# A nanobody against an actinomycete carrier domain

The target is a carrier domain-containing protein from Actinomycetes, possibly just one domain of it. The modelled site is mostly helical, with a few loop residues.

Target sequence: METPDVRAVVTGITAEVLGVDPAALHSTNALTDLPTFSSFRIVEIVERVEEELDTEVEASELTPDNLSRLDTLTALFERTLRTSGVPG

Starting nanobody: QVQLVESGGALVQPGGSLRLSCAASGFTLSDSSIRWYRQAPGKEREWVAGISSIEDETSYEDSVEGRFTISRDDARNTVYLQMNSLKPEDTAVYYCTKLEIDFGGPIAGRYWGQGTQVTVSS

Structure prediction before any mutation:
């Protein structure tokens, strides 16, 4: 079974939803610093990544620390996939 | 408080049509992404269709594309799923859902309606 490239999926979807070049994402400290960031855009990012990876993030994990940076958002989905084979 | 109520599910014959409604309260649909999921007996829940708050982009699971249409009526605060050319494999409970993320307050909820049963049977 091929493991999805979570980093690539998160980066691509985030860039598309925020309307920015992926290179701009790697050079930013926080997604919240980007002028197009908003609460409904981060929801769209999360939902599109969930659909692409066929997973569902626990609501308790959807925190500012996890959602405000590309690296923490990627790590969130990486650990979500590690636990998605266990119900709950 | 965020609430979603699905309606419009019924028994129809193959090839028939139904329109499902997802009435929202406690938030404004024009600023929200809404997704439809369905769950058939003995199967895992699957995504069916979505409508984005960003430029009203719509998306569909492959098996329903071309047959189902999602739309939004902001005046009624309601999302619709128009289902045409229905097949027995479309039989399921259909749910509309919303993910809410609120920086600075209680941080997130996944909201689901109670579901509406669609049965396609000859």
């Amino acid at each position: 079974m091929e493991t999805p490239d979570v980093r690539a999926v998160v980066t691509g979807i985030t860039a598309e939803v925020l309307g920015v070049d992926p290179a701009a994402l790697h050079s930013t400290n926080a997604l919240t610093d980007l002028p197009t960031f908003s609460s409904f855009r981060i929801v769209e990012i999360v939902e599109r990544v969930e659909e692409e990876l066929d997973t569902e993030v626990e609501a308790s994990e959807l925190t500012p620390d996890n959602l405000s940076r590309l690296d923490t958002l990627t790590a969130l989905f990486e650990r979500t996939l590690r636990t998605s084979g266990v119900p709950g | 408080q965020v609430q979603l109520v699905e309606s419009g599910g019924a028994l129809v014959q193959p090839g028939g049509s139904l329109r499902l409604s997802c009435a929202a309260s406690g938030f404004t649909l024009s600023d929200s992404s809404i997704r439809w999921y369905r769950q058939a007996p003995g199967k895992e829940r699957e995504w069916v269709a979505g409508i984005s708050s960003i430029e009203d982009e719509t998306s569909y699971e492959d098996s329903v594309e071309g047959r189902f249409t999602i739309s939004r009526d902001d005046a009624r605060n309601t999302v619709y799923l128009q289902m045409n050319s229905l097949k027995p494999e479309d039989t399921a409970v259909y749910y509309c859902t919303k993910l809410e993320i609120d920086f600075g307050g209680p941080i997130a909820g996944r909201y689901w309606g109670q579901g509406t049963q669609v049965t396609v049977s000859s």

All structures and binding outcomes here are computational estimates, and none has been measured. Numbering is sequential along each chain and follows no antibody scheme. Each mutant is made from, and compared with, the best design so far, called the incumbent.

## Across the three CDR loops

The R35->Y mutant, in CDR1, loses predicted affinity. Tyrosine replaces a positive charge with an aromatic ring, but neither design is placed reliably on the target, so contacts cannot explain the loss.

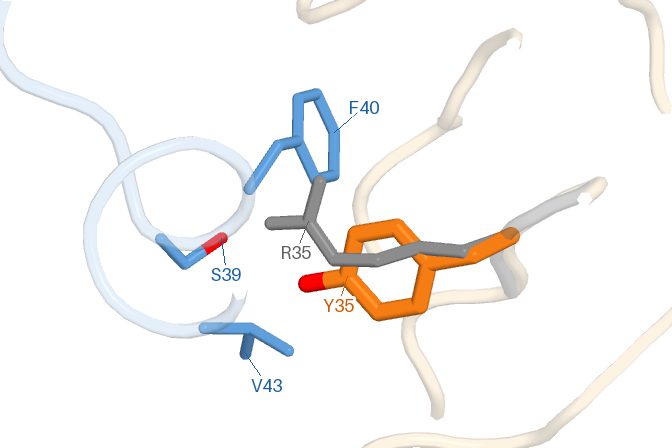
R35->Y near target S39, F40 and V43, with the old binder laid onto the new pose (old side chain gray, new orange, target blue). These views use one predicted model apiece and draw its polar contacts as dashes; some don't hold up in repeat predictions, and the text doesn't count them.

Next to the incumbent, the mutant combining S53->K in CDR2 and R110->I in CDR3 is predicted to bind worse. One loop gains a positive charge and another loses one. The pose stays uncertain, and neither change can be blamed alone.

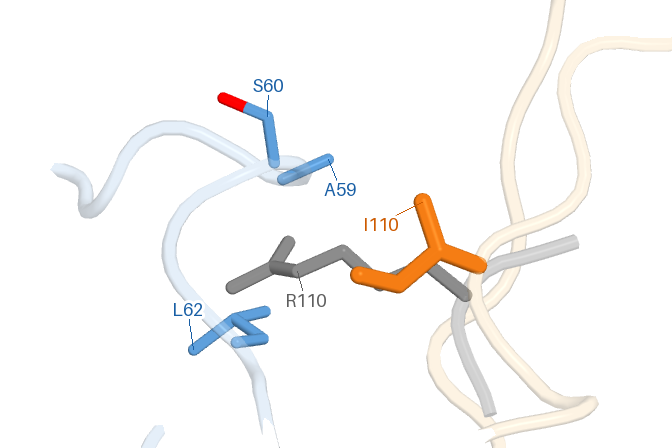
R110->I near target A59, S60 and L62, with the old binder laid onto the new pose.

With L99->W and I101->L in CDR3, modelled binding deteriorates. Both positions remain hydrophobic, so size or shape may matter, though there is no dependable pose to check.

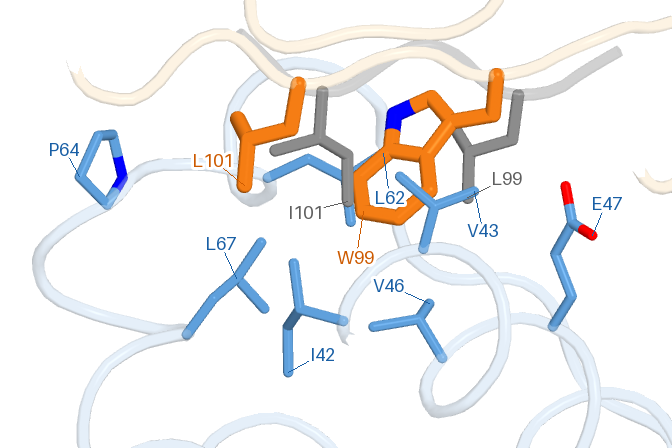
L99->W and I101->L near target I42, V43, V46 and L62.

Pairing R35->Q with CDR2's E57->L gives a binder expected to hold the target more loosely. Two charges disappear, and the placement again remains too doubtful to interpret. The starting design is still the incumbent.

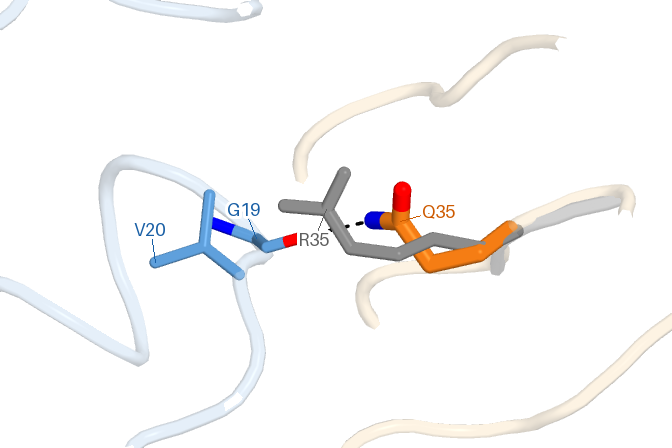
R35->Q near target G19 and V20, with the old binder laid onto the new pose.

If we introduce F103->W in CDR3, predicted binding holds about steady. The tryptophan does have a defined place, against target T32, F37, I42, P64, L67 and S68. Covering this largely nonpolar patch brings no clear advantage, and the change is dropped.

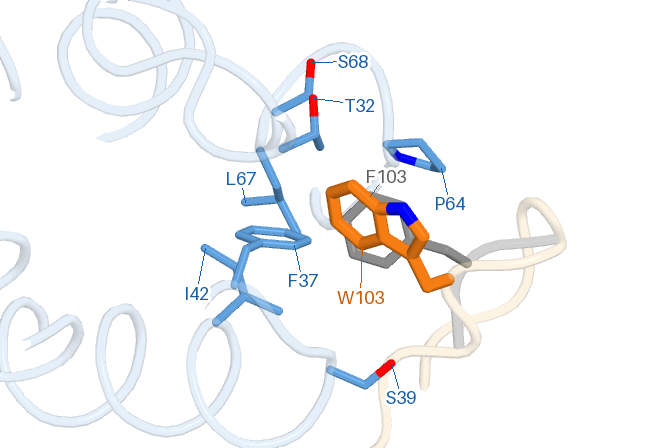
F103->W near target F37, I42, P64 and L67.

## CDR1, CDR2 and CDR3 around the target helices

If E57->R is introduced, the computed verdict is improvement. Where the incumbent's placement is unresolved, the new arginine lies against target R48. Two nearby positive charges hardly explain a gain, but target E44 and E51 are also in the vicinity and plausibly suit arginine better than glutamate. This mutant becomes the incumbent.

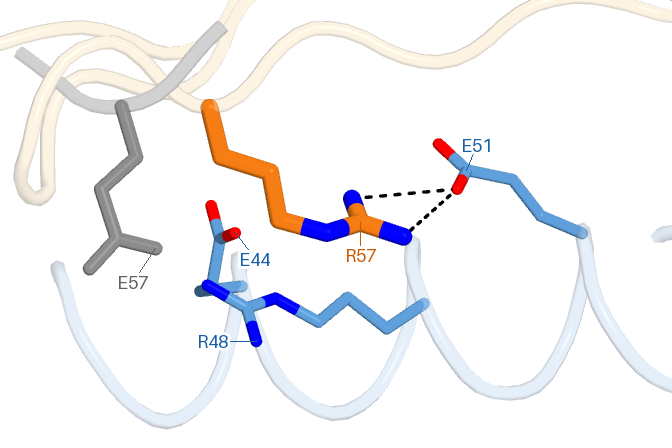
E57->R near target E44, R48 and E51.

The D31->M mutant, in CDR1, roughly keeps its predicted affinity. Aspartate rests against target F40, whereas methionine finds no lasting partner. Elsewhere, binder A108 gains contact with target L62, perhaps compensating. The incumbent stays.

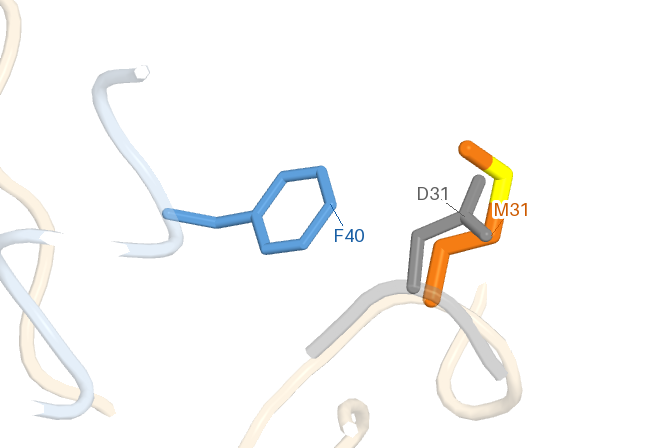
D31->M near target F40.

Next to the incumbent, the mutant carrying S52->G and S53->A in CDR2 and G109->A in CDR3 is predicted to bind better. Target E44 loses hydrogen bonds from binder S52 and S33 but gains a backbone hydrogen bond with binder A53. Binder R35 gains a salt bridge to target E47, and binder A108 meets target L62. Position 109 only grazes target A59, before and after. Smaller CDR2 side chains may let the binder settle differently, although no change is isolated. All three are carried forward.

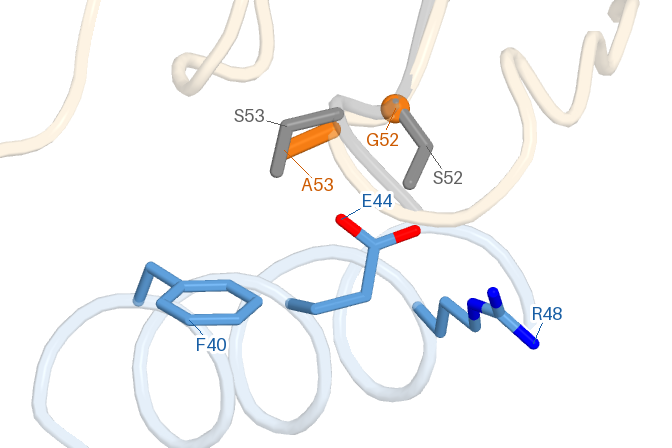
S52->G and S53->A near target F40, E44 and R48.

With F103->L, the binder is expected to hold the target much as the incumbent does. Phenylalanine touches target T32, F37, P64, L67 and S68, while leucine keeps only F37. The ring's broader coverage apparently adds little, but the incumbent is retained.

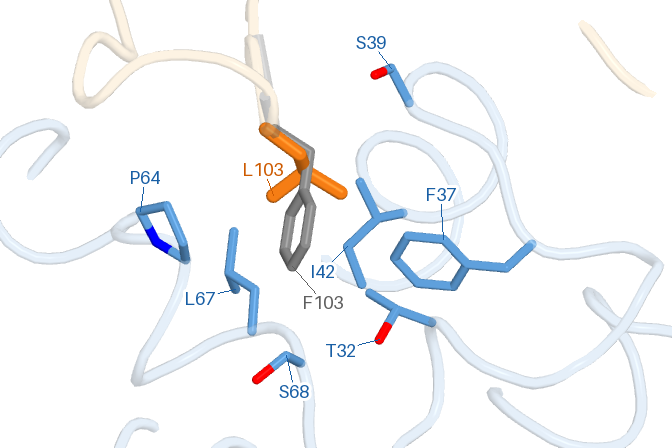
F103->L near target T32, F37, P64 and L67.

## The target's charged face

If we introduce the reversions R57->E and A109->G, we see looser predicted binding. In the incumbent, binder R57 lies along target R48 and forms a salt bridge with target E51, while binder A109 brushes target A59. The mutant has no trustworthy pose. Returning a negative charge to these acidic surroundings is the likelier cause, given the earlier result for E57->R alone.

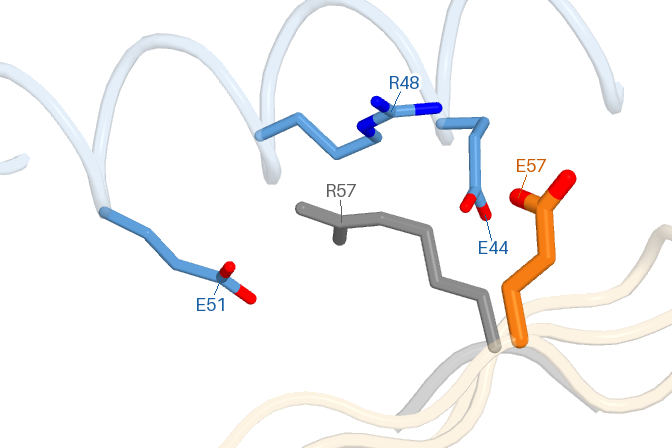
R57->E near target E44, R48 and E51.

If R35->H is introduced, the computed verdict is impairment. Binder R35 forms salt bridges with target E47, E50 and E51, and with histidine the placement becomes uncertain. Shorter and mostly neutral, histidine probably cannot serve this acidic cluster. That reading also fits the earlier mutants carrying tyrosine or glutamine here, and R35 stays.

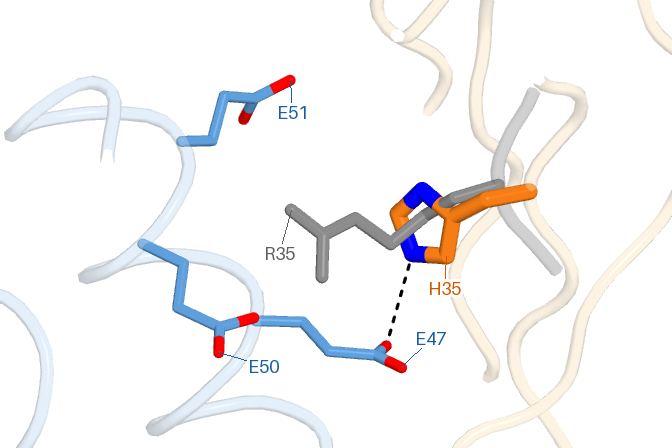
R35->H near target E47, E50 and E51.

## The CDR3 loop and the CDR2 flank

The mutant with P106->G and I107->T, both in CDR3, gains predicted affinity. Neither original residue has a persistent target contact. Afterwards, G106 just skims target P64 and T107 still has no stable partner, so contacts do not explain the gain. Replacing rigid proline with glycine might relax the loop. Both changes enter the incumbent.

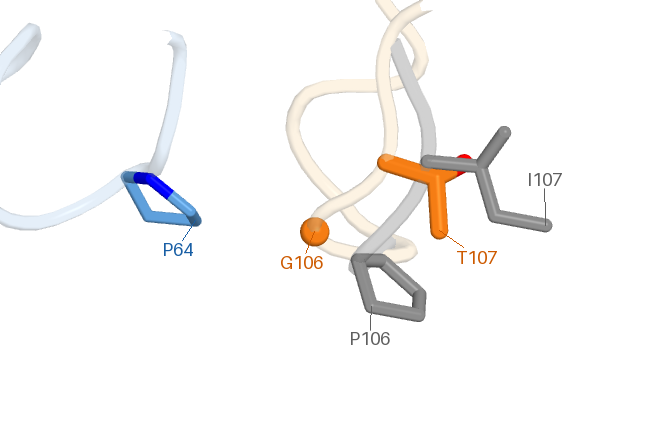
P106->G and I107->T near target P64.

Next to the incumbent, the R57->K mutant is predicted to bind about equally well. Lysine still lies against target R48 but lacks the salt bridge to target E51. Positive charge in this region may therefore matter more than that particular pairing. R57 is retained.

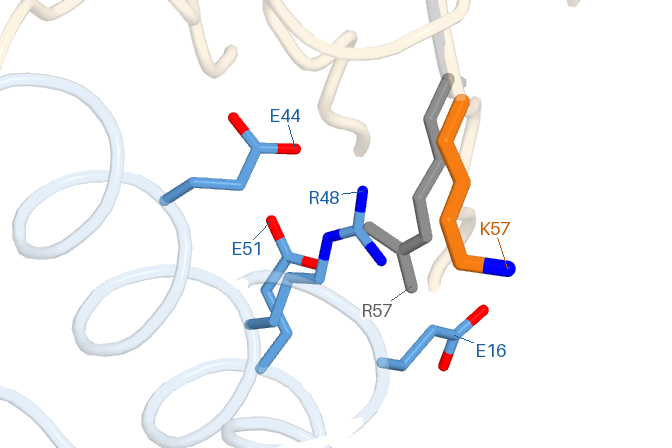
R57->K near target E44, R48 and E51.

When F103->L is made on the present incumbent, modelled binding improves. Leucine keeps target F37 and adds S39, giving up T32, P64, L67 and S68. Elsewhere, binder I54 gains a backbone hydrogen bond with target R48. Binder R45 loses its salt bridge to target E56, and binder R110 loses both its bridge to target E50 and its contact with E56.

The same change was neutral before P106->G and I107->T, which suggests that the altered loop lets leucine support a different fit. A change's value can depend on its background. L103 is carried forward.

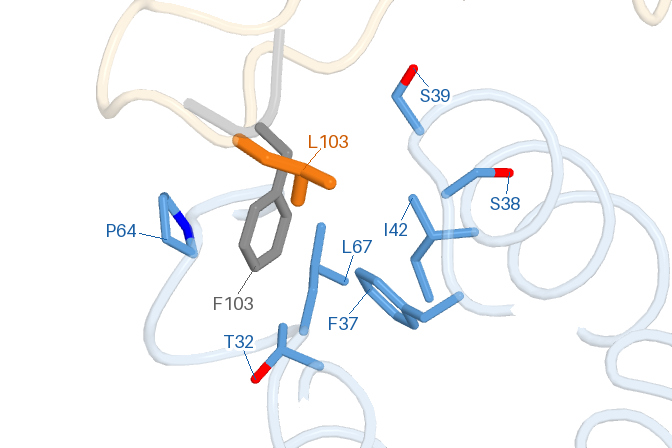
F103->L near target F37, S39, P64 and L67.

With I54->K in CDR2, the binder is expected to hold the target more loosely. Isoleucine nestles against target F40, R41 and E44 and makes the backbone hydrogen bond with R48, whereas lysine keeps no stable contact.

The effects spread. Hydrogen bonds from binder Y37 to target E56 and from binder A53 to target E44 disappear, and binder R57 switches its salt bridge from target E51 to E44. New contacts from binder L99 to target V46 and from binder R110 to target E50 apparently fail to compensate. Despite the nearby acids, this position seems to need nonpolar packing, and I54 stays.

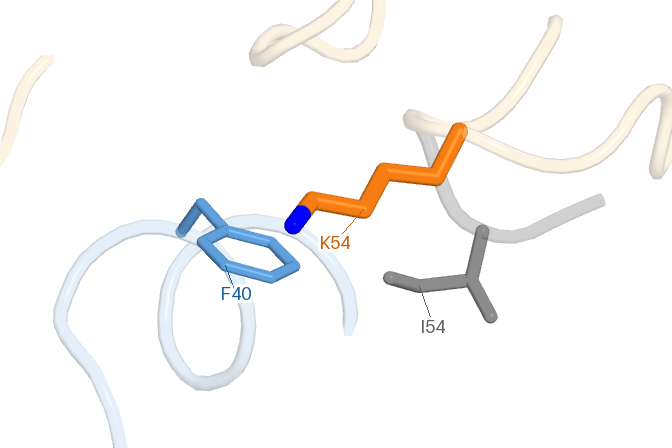
I54->K near target F40, with the old binder laid onto the new pose.

If we introduce I101->F in CDR3, we see far looser predicted binding. Isoleucine sits among target I42, V43, L62 and L67. Phenylalanine keeps I42 and L67 but trades V43 and L62 for T63 and P64. Binder I54 loses its hydrogen bond with target R48, although binder R45 regains its bridge to target E56. The ring is probably too bulky for the space isoleucine fills, and the change is dropped.

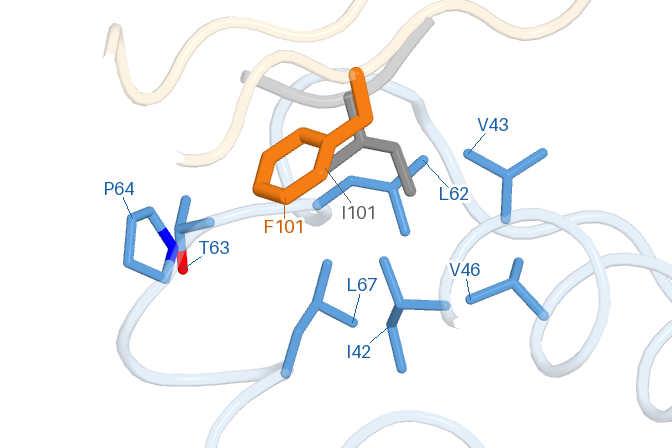
I101->F near target I42, V43, L62, P64 and L67.

## The whole interface

The best design carries S52->G, S53->A, E57->R, F103->L, P106->G, I107->T and G109->A. Its predicted binding is far better than the starting design's, with moderate confidence in the modelled interface.

Final sequence: QVQLVESGGALVQPGGSLRLSCAASGFTLSDSSIRWYRQAPGKEREWVAGIGAIEDRTSYEDSVEGRFTISRDDARNTVYLQMNSLKPEDTAVYYCTKLEIDLGGGTAARYWGQGTQVTVSS

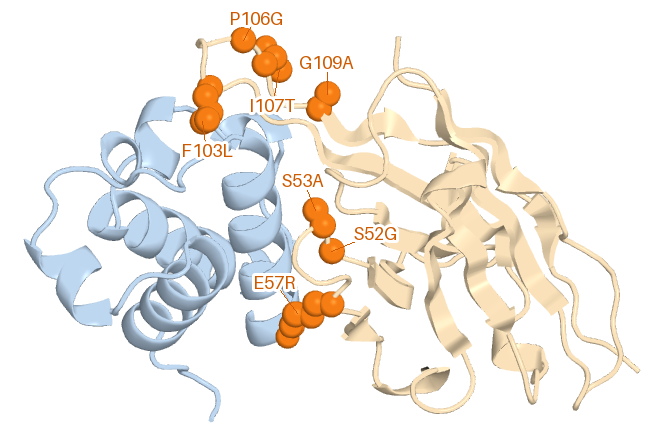
The final complex, with the target pale blue, the binder pale orange and side chains that differ from the start as orange spheres.

The predictions favor positive charge facing the target's acidic residues. Binder R35 reaches target E47, E50 and E51, and position 57 accepts arginine or lysine. In the final model, binder S33 and R110 also engage target E47, binder W47 and S59 meet target E51, and framework Y37 hydrogen-bonds to target E56, though none of these is tested alone.

They also favor medium-sized aliphatic side chains for packing: binder L99 and I101 against target V43 and L62, binder L103 beside target F37, and binder I54 against target F40. Small residues at binder 52, 53 and 109 are supported only as a group, as are G106 and T107.

The changes to avoid, on these predictions, are removing arginine from binder position 35, returning glutamate to 57, putting lysine at 54 and, above all, placing a bulky phenylalanine at 101.